Side-chain replacements in a minibinder directed at a SPOR domain

The starting design is a helical minibinder of 94 residues that rests its first two helices, and the loop between them, against a SPOR domain-containing protein from Flavobacteriaceae. All effects on binding described here, like the structures themselves, come from computational prediction and not from experiment.

The target sequence, which may be one domain of the protein, is: MNKNDTDSDRYKVQIYSGNRSGAYDAQEEFSSSFGNWDPSMQYETPNFKIWAGNFRTRLEADRALKKIKKKFPNAFIFKPKKS

The starting binder sequence is: SRGELRSLLALLKSIRQGFANLLELDDEEDIALNIQYFIEGREELARKMGNPIFTRFVSQAREAFENNSGDSKKAVRKIIEAADEAIREVEALL

Predicted complex (target, then binder):
């Protein structure tokens, strides 16, 4: 199921961090508000997090973030570390 | 009104948490970028809202960011301090 490597070099947008119930709600709200940027749930103790998008360039991530933060004002872009 | 103060309090707490989440990042450039975006959005909100406590908080956040170039985690910690001060000010009015 997991593919190695390509995701570690990409920008993502975190839209939520907190309990599982809140993460599920955020993921659902994101999917209903945006037809792309497939949100995924990550667990980084003690929080469930929702990461959206998989952007090759910062320009793409910046453009997405402008739209996303109108609904998710605490959203931020980052590059995930390899685990 | 008390309703407006309670809404401002909730907003300030949400903003504080957003900045605190940036401390989980390690890359200085990522942190600095997101501070800039967070502050810009709140500056726009402050102009529309017109509330002096919120406006002062946002001004303090901008100052902390500009005064701590290259040490973005320190900037975030200073911004959290400013948010806590604003929270206490709003709580004192309730």

At the centre of the interface, the binder's Leu22, Leu25, Asn34 and Phe38 gather around Phe76 on a target strand. The binder's Ser14 and Arg42 hydrogen-bond to the preceding target loop at Asn74, while its Leu33 and Tyr37 reach a target helix bearing Arg58, Asp62 and Leu65. The binder's Glu24 and Asp26 form salt bridges with the target's Lys49 and Lys81, respectively. Each step makes replacements in the running best, initially this design.

The first step, E44K, gives a variant predicted to bind far more loosely than the running best. The binder's Glu44, in helix 2, has no persistent contact with the target, yet the lysine variant cannot be placed reliably. The contacts do not explain this, although reversing a charge near a lysine-rich target may be unfavourable.

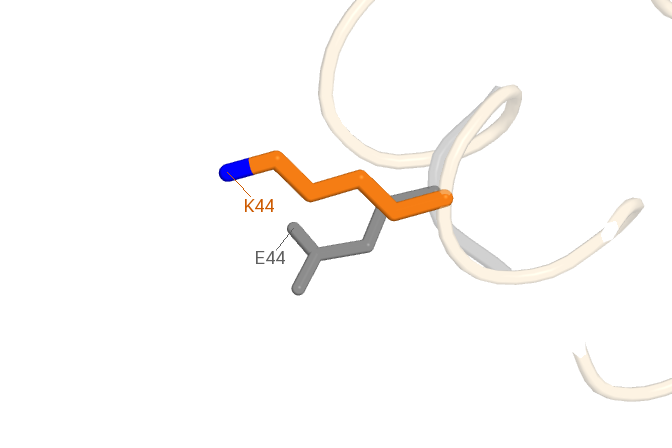
E44K is overlaid on the earlier pose, with the old side chain gray and the new one orange; target residues, blue in these close-ups, are too distant to appear. The close-ups each come from a single predicted structure, whose polar contacts are dashed; only those that persist from model to model count as bonds in the text.

Predicted engagement of the target wanes sharply with L33Y. The binder's Leu33, in helix 2, lies against the target's Arg58 and Ile77, whereas the tyrosine variant has no dependable binding position. A long, rigid ring may not fit where the target's helix and strand meet.

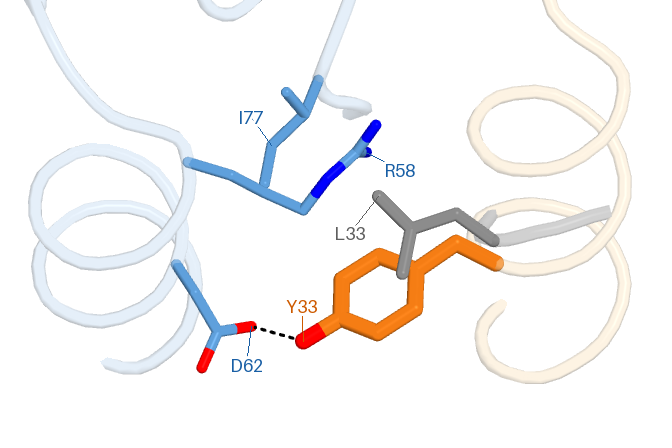
L33Y is shown with target residues Arg58, Asp62 and Ile77.

With F38W in place, the binder is predicted to underperform the running best by a wide margin. Its Phe38, in helix 2, rests on the target's Asn74 and Phe76, and with tryptophan the docking becomes uncertain. Both side chains are aromatic, so the larger size of the indole is a plausible cause.

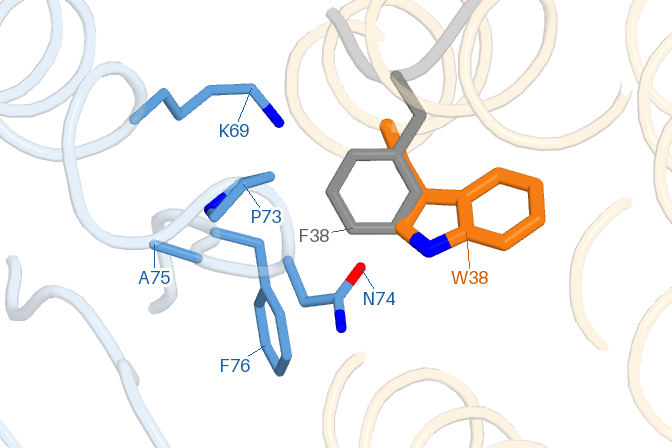
F38W is shown with target residues Lys69 and Pro73 to Phe76.

Introducing E24H and R42K together brings a steep decline in modelled binding. The binder's Glu24, in helix 1, pairs with the target's Lys49, and its Arg42, in helix 2, hydrogen-bonds to the target's Asn74 and Pro73 backbone. No reliable complex emerges. Histidine removes the negative charge and lysine lacks arginine's branched array of hydrogen-bond donors, so either could be responsible.

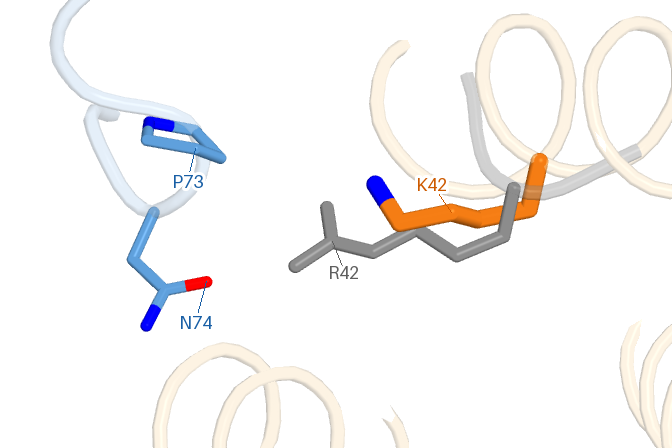
R42K is shown with target residues Pro73 and Asn74.

The next replacement, L22M, greatly impairs predicted binding. The binder's Leu22, in helix 1, contacts the target's Phe76, and the methionine variant finds no settled position. Since hydrophobicity is retained, the result suggests that leucine's compact, branched shape matters here.

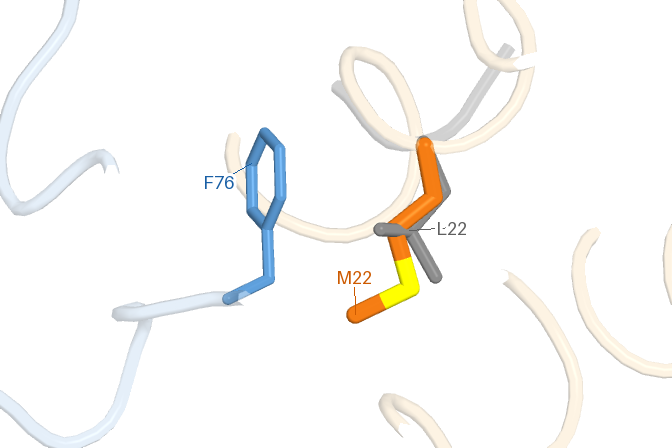
L22M is shown with the target's Phe76.

The S14F variant is predicted to bind far more tightly than the running best. The binder's Ser14, in helix 1, hydrogen-bonds to the target's Asn74 through both backbone and side chain. Phenylalanine keeps the backbone bond and lays its ring against the target's Pro73 and Asn74. Aromatic rings stack well on proline, and the newly buried surface apparently outweighs the lost hydroxyl. S14F is carried forward.

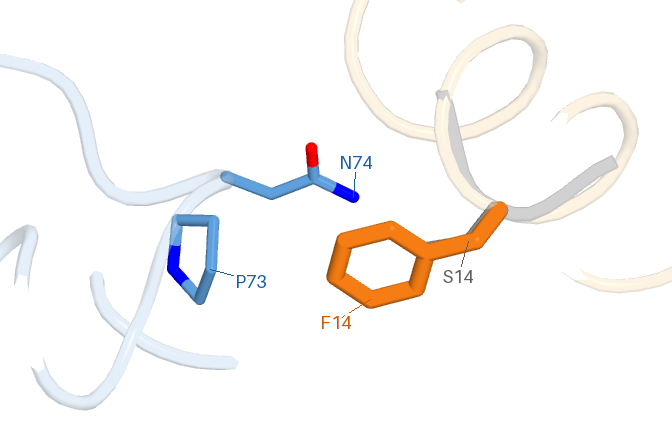
S14F is shown with target residues Pro73 and Asn74.

Computed engagement weakens greatly when Q17N is combined with D26E. The binder's Gln17, in helix 1, only grazes the target's Asn74, and the shorter asparagine makes no lasting contact. In the binder's loop, Asp26 lies against the target's Lys81 in a salt bridge, whereas glutamate scarcely reaches it. Keeping a charge thus need not keep an ion pair, although the two replacements cannot be judged separately.

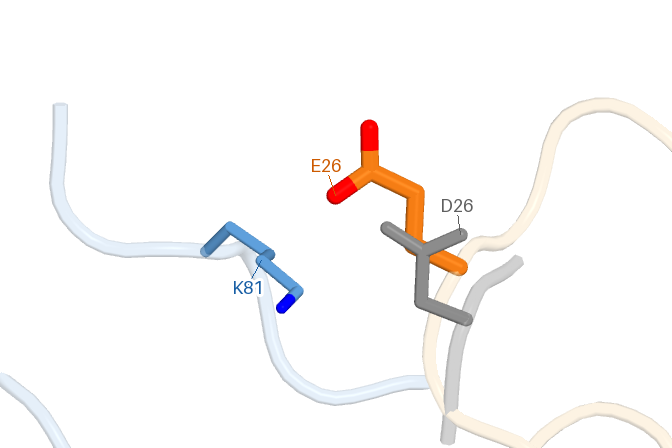
D26E is shown with the target's Lys81.

With F14Y and L25A in place, the binder is predicted to fall far short of the running best, and its placement is unresolved. Tyrosine adds a hydroxyl to the ring that covers the target's Pro73 and Asn74. Alanine removes most of the loop side chain that contacts the target's Phe76 and Phe78. Either an awkwardly placed polar group or the lost hydrophobic contact could account for the result.

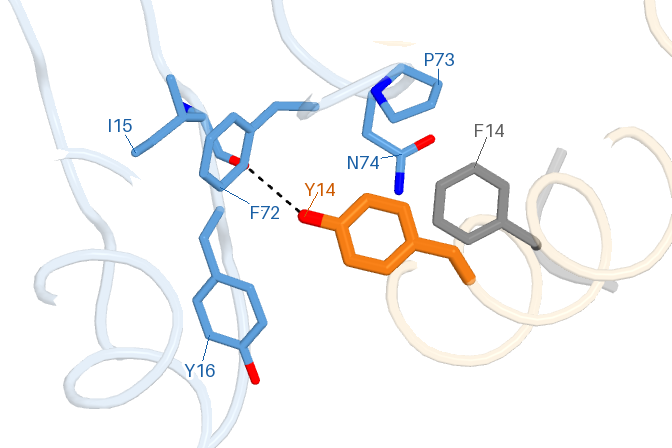
F14Y is shown with target residues Ile15, Tyr16, Phe72, Pro73 and Asn74.

Introducing S72A produces no appreciable shift in predicted binding. Neither serine nor alanine at this position in the binder's helix 4 makes sustained contact with the target. Elsewhere, the binder's Phe38 loses its contact with the target's Phe76, without evident cost. The running best keeps Ser72.

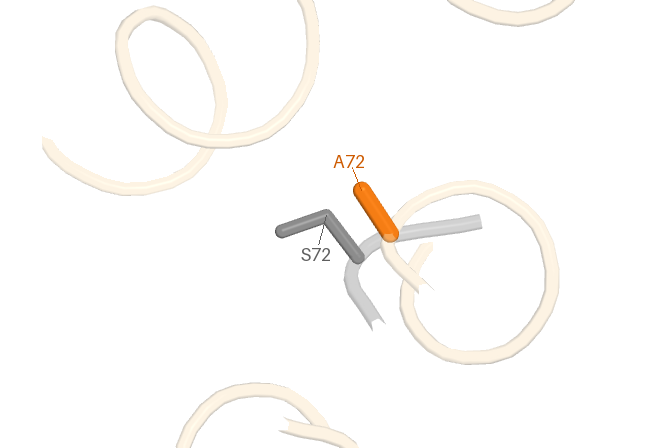
S72A is shown with no target residue near enough to draw.

F14M severely impairs modelled binding. The contacts of the binder's Phe14 with the target's Pro73 and Asn74 give way to an uncertain complex. A flexible thioether presumably cannot reproduce the flat face of the ring. Hydrophobicity alone seems insufficient, particularly as the original serine did support a defined complex.

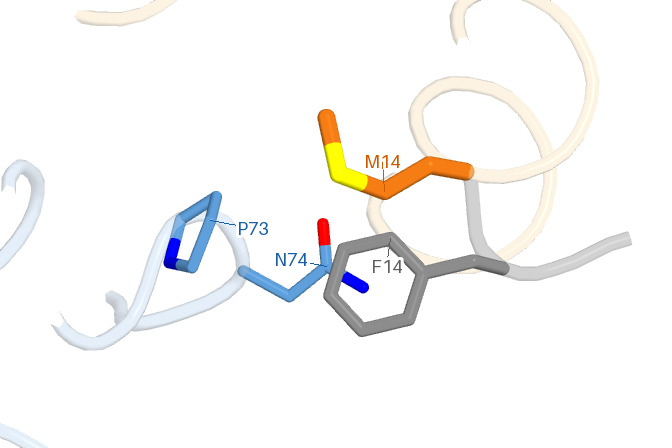
F14M is shown with target residues Pro73 and Asn74.

The G41D variant is predicted to bind more tightly than the running best. The binder's Gly41, in helix 2, has no stable target contact, while aspartate forms a salt bridge with the target's Lys69. The binder's Arg42 also ceases to sit close to that lysine, which may relieve repulsion between like charges. Further off, the binder's Glu24 gains a hydrogen bond to the target's Ser17, and its Tyr37 gains one to the target's Arg58. G41D is carried forward.

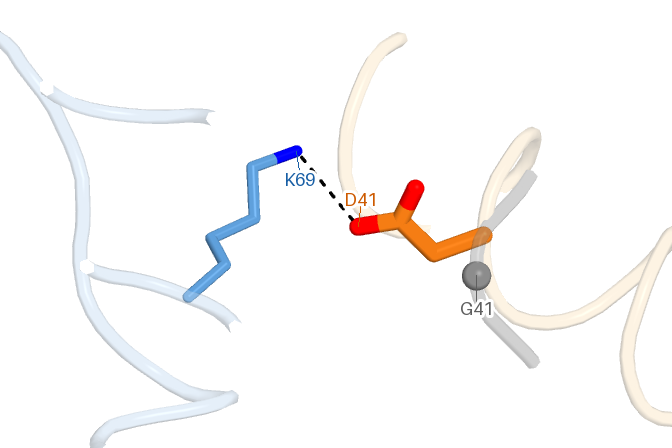
G41D is shown with the target's Lys69.

Predicted engagement falls steeply with E24R and F38W together, and no trustworthy arrangement is found. In the running best, the binder's Glu24 hydrogen-bonds to the target's Gln14, Ser17 and Asn47 and pairs with its Lys49, which arginine would be expected to repel. However, tryptophan in place of the binder's Phe38 is already predicted to be damaging alone, so the cost of the charge reversal is unknown.

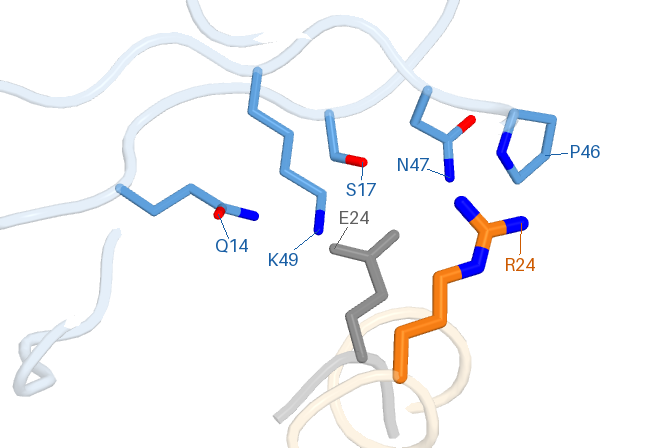
E24R is overlaid on the earlier pose, with target residues Gln14, Ser17, Pro46, Asn47 and Lys49.

Carrying Q17N and E24G, the binder is expected to perform far worse than the running best. Its residue 17 brushes the target's Asn74 both before and after, but glycine at position 24 gives up the hydrogen bonds and the salt bridge to the target's Lys49. That loss is the likelier explanation, though glycine can also destabilise a helix and Q17N is never tested alone.

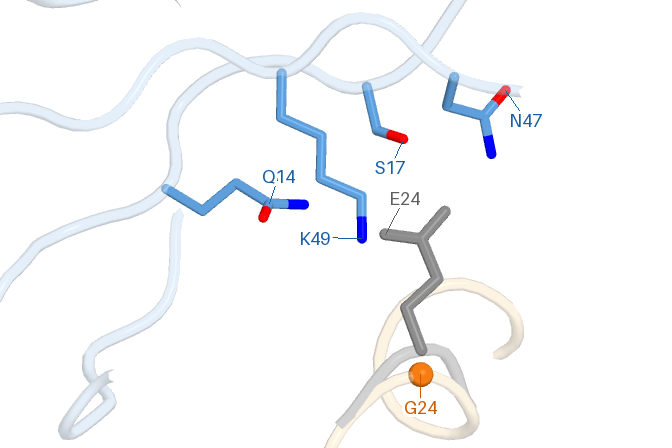
E24G is shown with target residues Gln14, Ser17, Asn47 and Lys49.

Introducing D41E with R42I gives a large decline in computed binding, with no well-defined complex. Glutamate lengthens the binder side chain that pairs with the target's Lys69, perhaps spoiling the geometry. Isoleucine cannot supply the hydrogen bond that the binder's Arg42 makes to the target's Asn74. Their contributions remain entangled.

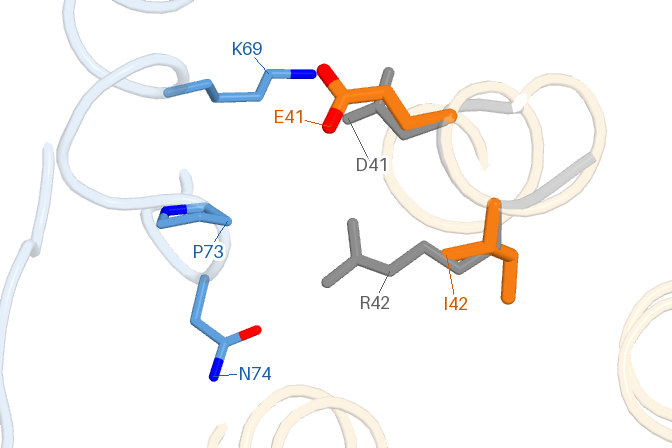
D41E and R42I are overlaid on the earlier pose, with target residues Lys69, Pro73 and Asn74.

The pair G18S and F38I strongly impairs predicted binding and leaves the binder's position in doubt. Its Gly18, in helix 1, lightly touches the target's Asn74, and there may be little room for serine. Isoleucine removes the ring resting on the target's Asn74 and Phe76. Together with the tryptophan result, this is consistent with a site shaped for phenylalanine, although serine may share the blame.

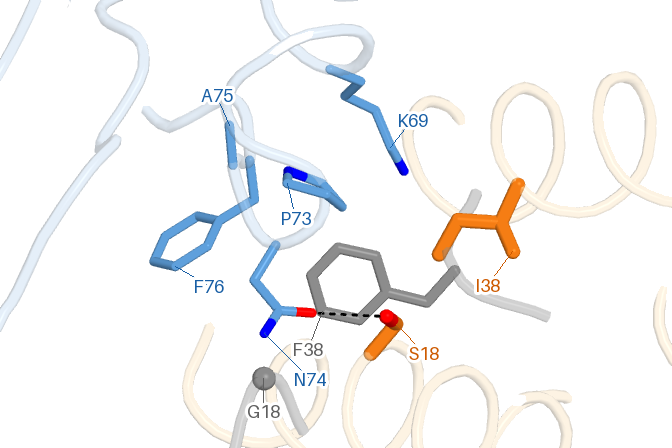
F38I and G18S are shown with target residues Lys69 and Pro73 to Phe76.

A variant combining N34I and R42K is expected to bind much more loosely than the running best. The binder's Asn34, in helix 2, lies against the target's Phe76 and hydrogen-bonds to the backbone of its Ile77, and the variant cannot be docked convincingly. Isoleucine could leave that backbone group without a partner, while lysine may not reproduce arginine's bond to the target's Asn74. Neither effect is isolated.

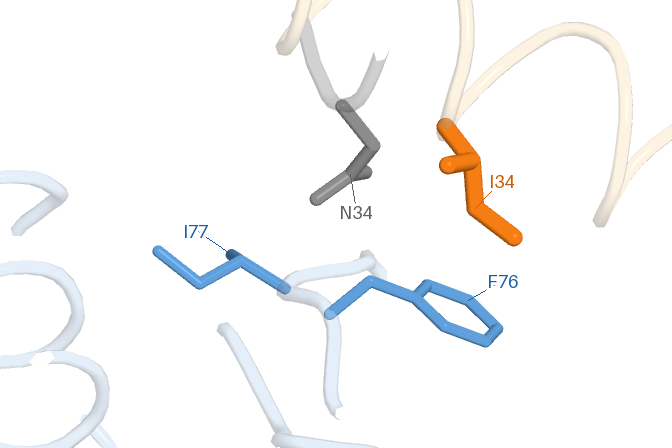
N34I is shown with target residues Phe76 and Ile77.

Predicted engagement intensifies with E24D and D30T. Aspartate at binder position 24 keeps the salt bridge to the target's Lys49 but drops the hydrogen bonds to its Gln14, Ser17 and Asn47. Threonine at position 30, in helix 2, still rests on the target's Phe78 but loses a hydrogen bond to the backbone of its Lys79. These losses do not explain the gain, though threonine may suit an aromatic neighbour better than a carboxylate does. Neither replacement can be credited alone, and both are carried forward.

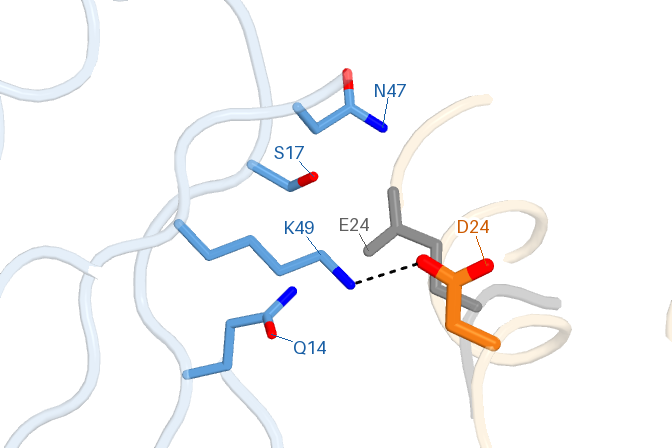
E24D is shown with target residues Gln14, Ser17, Asn47 and Lys49.

The best design overall therefore contains S14F, E24D, D30T and G41D. It is predicted to bind far better than the starting design, with a confidently modelled interface.

Its sequence is: SRGELRSLLALLKFIRQGFANLLDLDDEETIALNIQYFIEDREELARKMGNPIFTRFVSQAREAFENNSGDSKKAVRKIIEAADEAIREVEALL

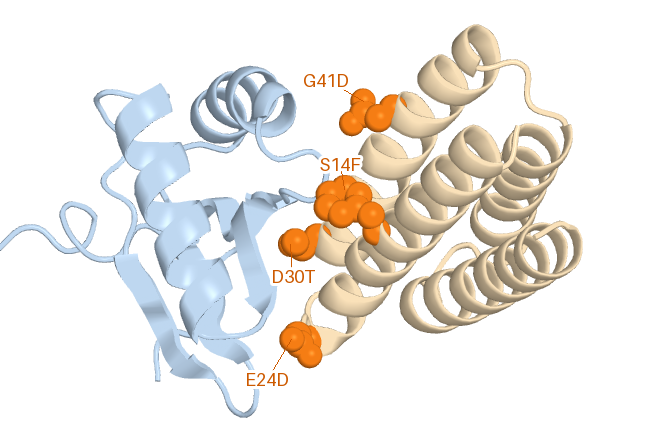
The final complex is shown with the target pale blue, the binder pale orange and the side chains that differ from the start as orange spheres.

For this target, the predictions favour a closely fitted nonpolar centre. Phenylalanine at binder position 14 covers the target's Pro73 and Asn74, while the binder's Leu22, Leu25 and Phe38 surround the target's Phe76, and its Thr30 and Leu33 meet the target's Phe78 and Arg58. Methionine at 14 or 22, tyrosine at 33 and tryptophan at 38 are each disfavoured, which suggests that shape matters as much as hydrophobicity.

Around this centre, the predictions favour aspartates at binder positions 24, 26 and 41, facing the target's Lys49, Lys81 and Lys69. The best design also retains Asn34 for the target's Ile77 backbone, Tyr37 for its Arg58 and Asp62, and Arg42 for its Pro73 and Asn74. Removing the acid at 24, lengthening it at 26 or 41, and replacing Asn34 or Arg42 all appear best avoided, although that evidence comes only from paired replacements. Lysine at binder position 44 is also disfavoured, despite the absence of a direct contact there.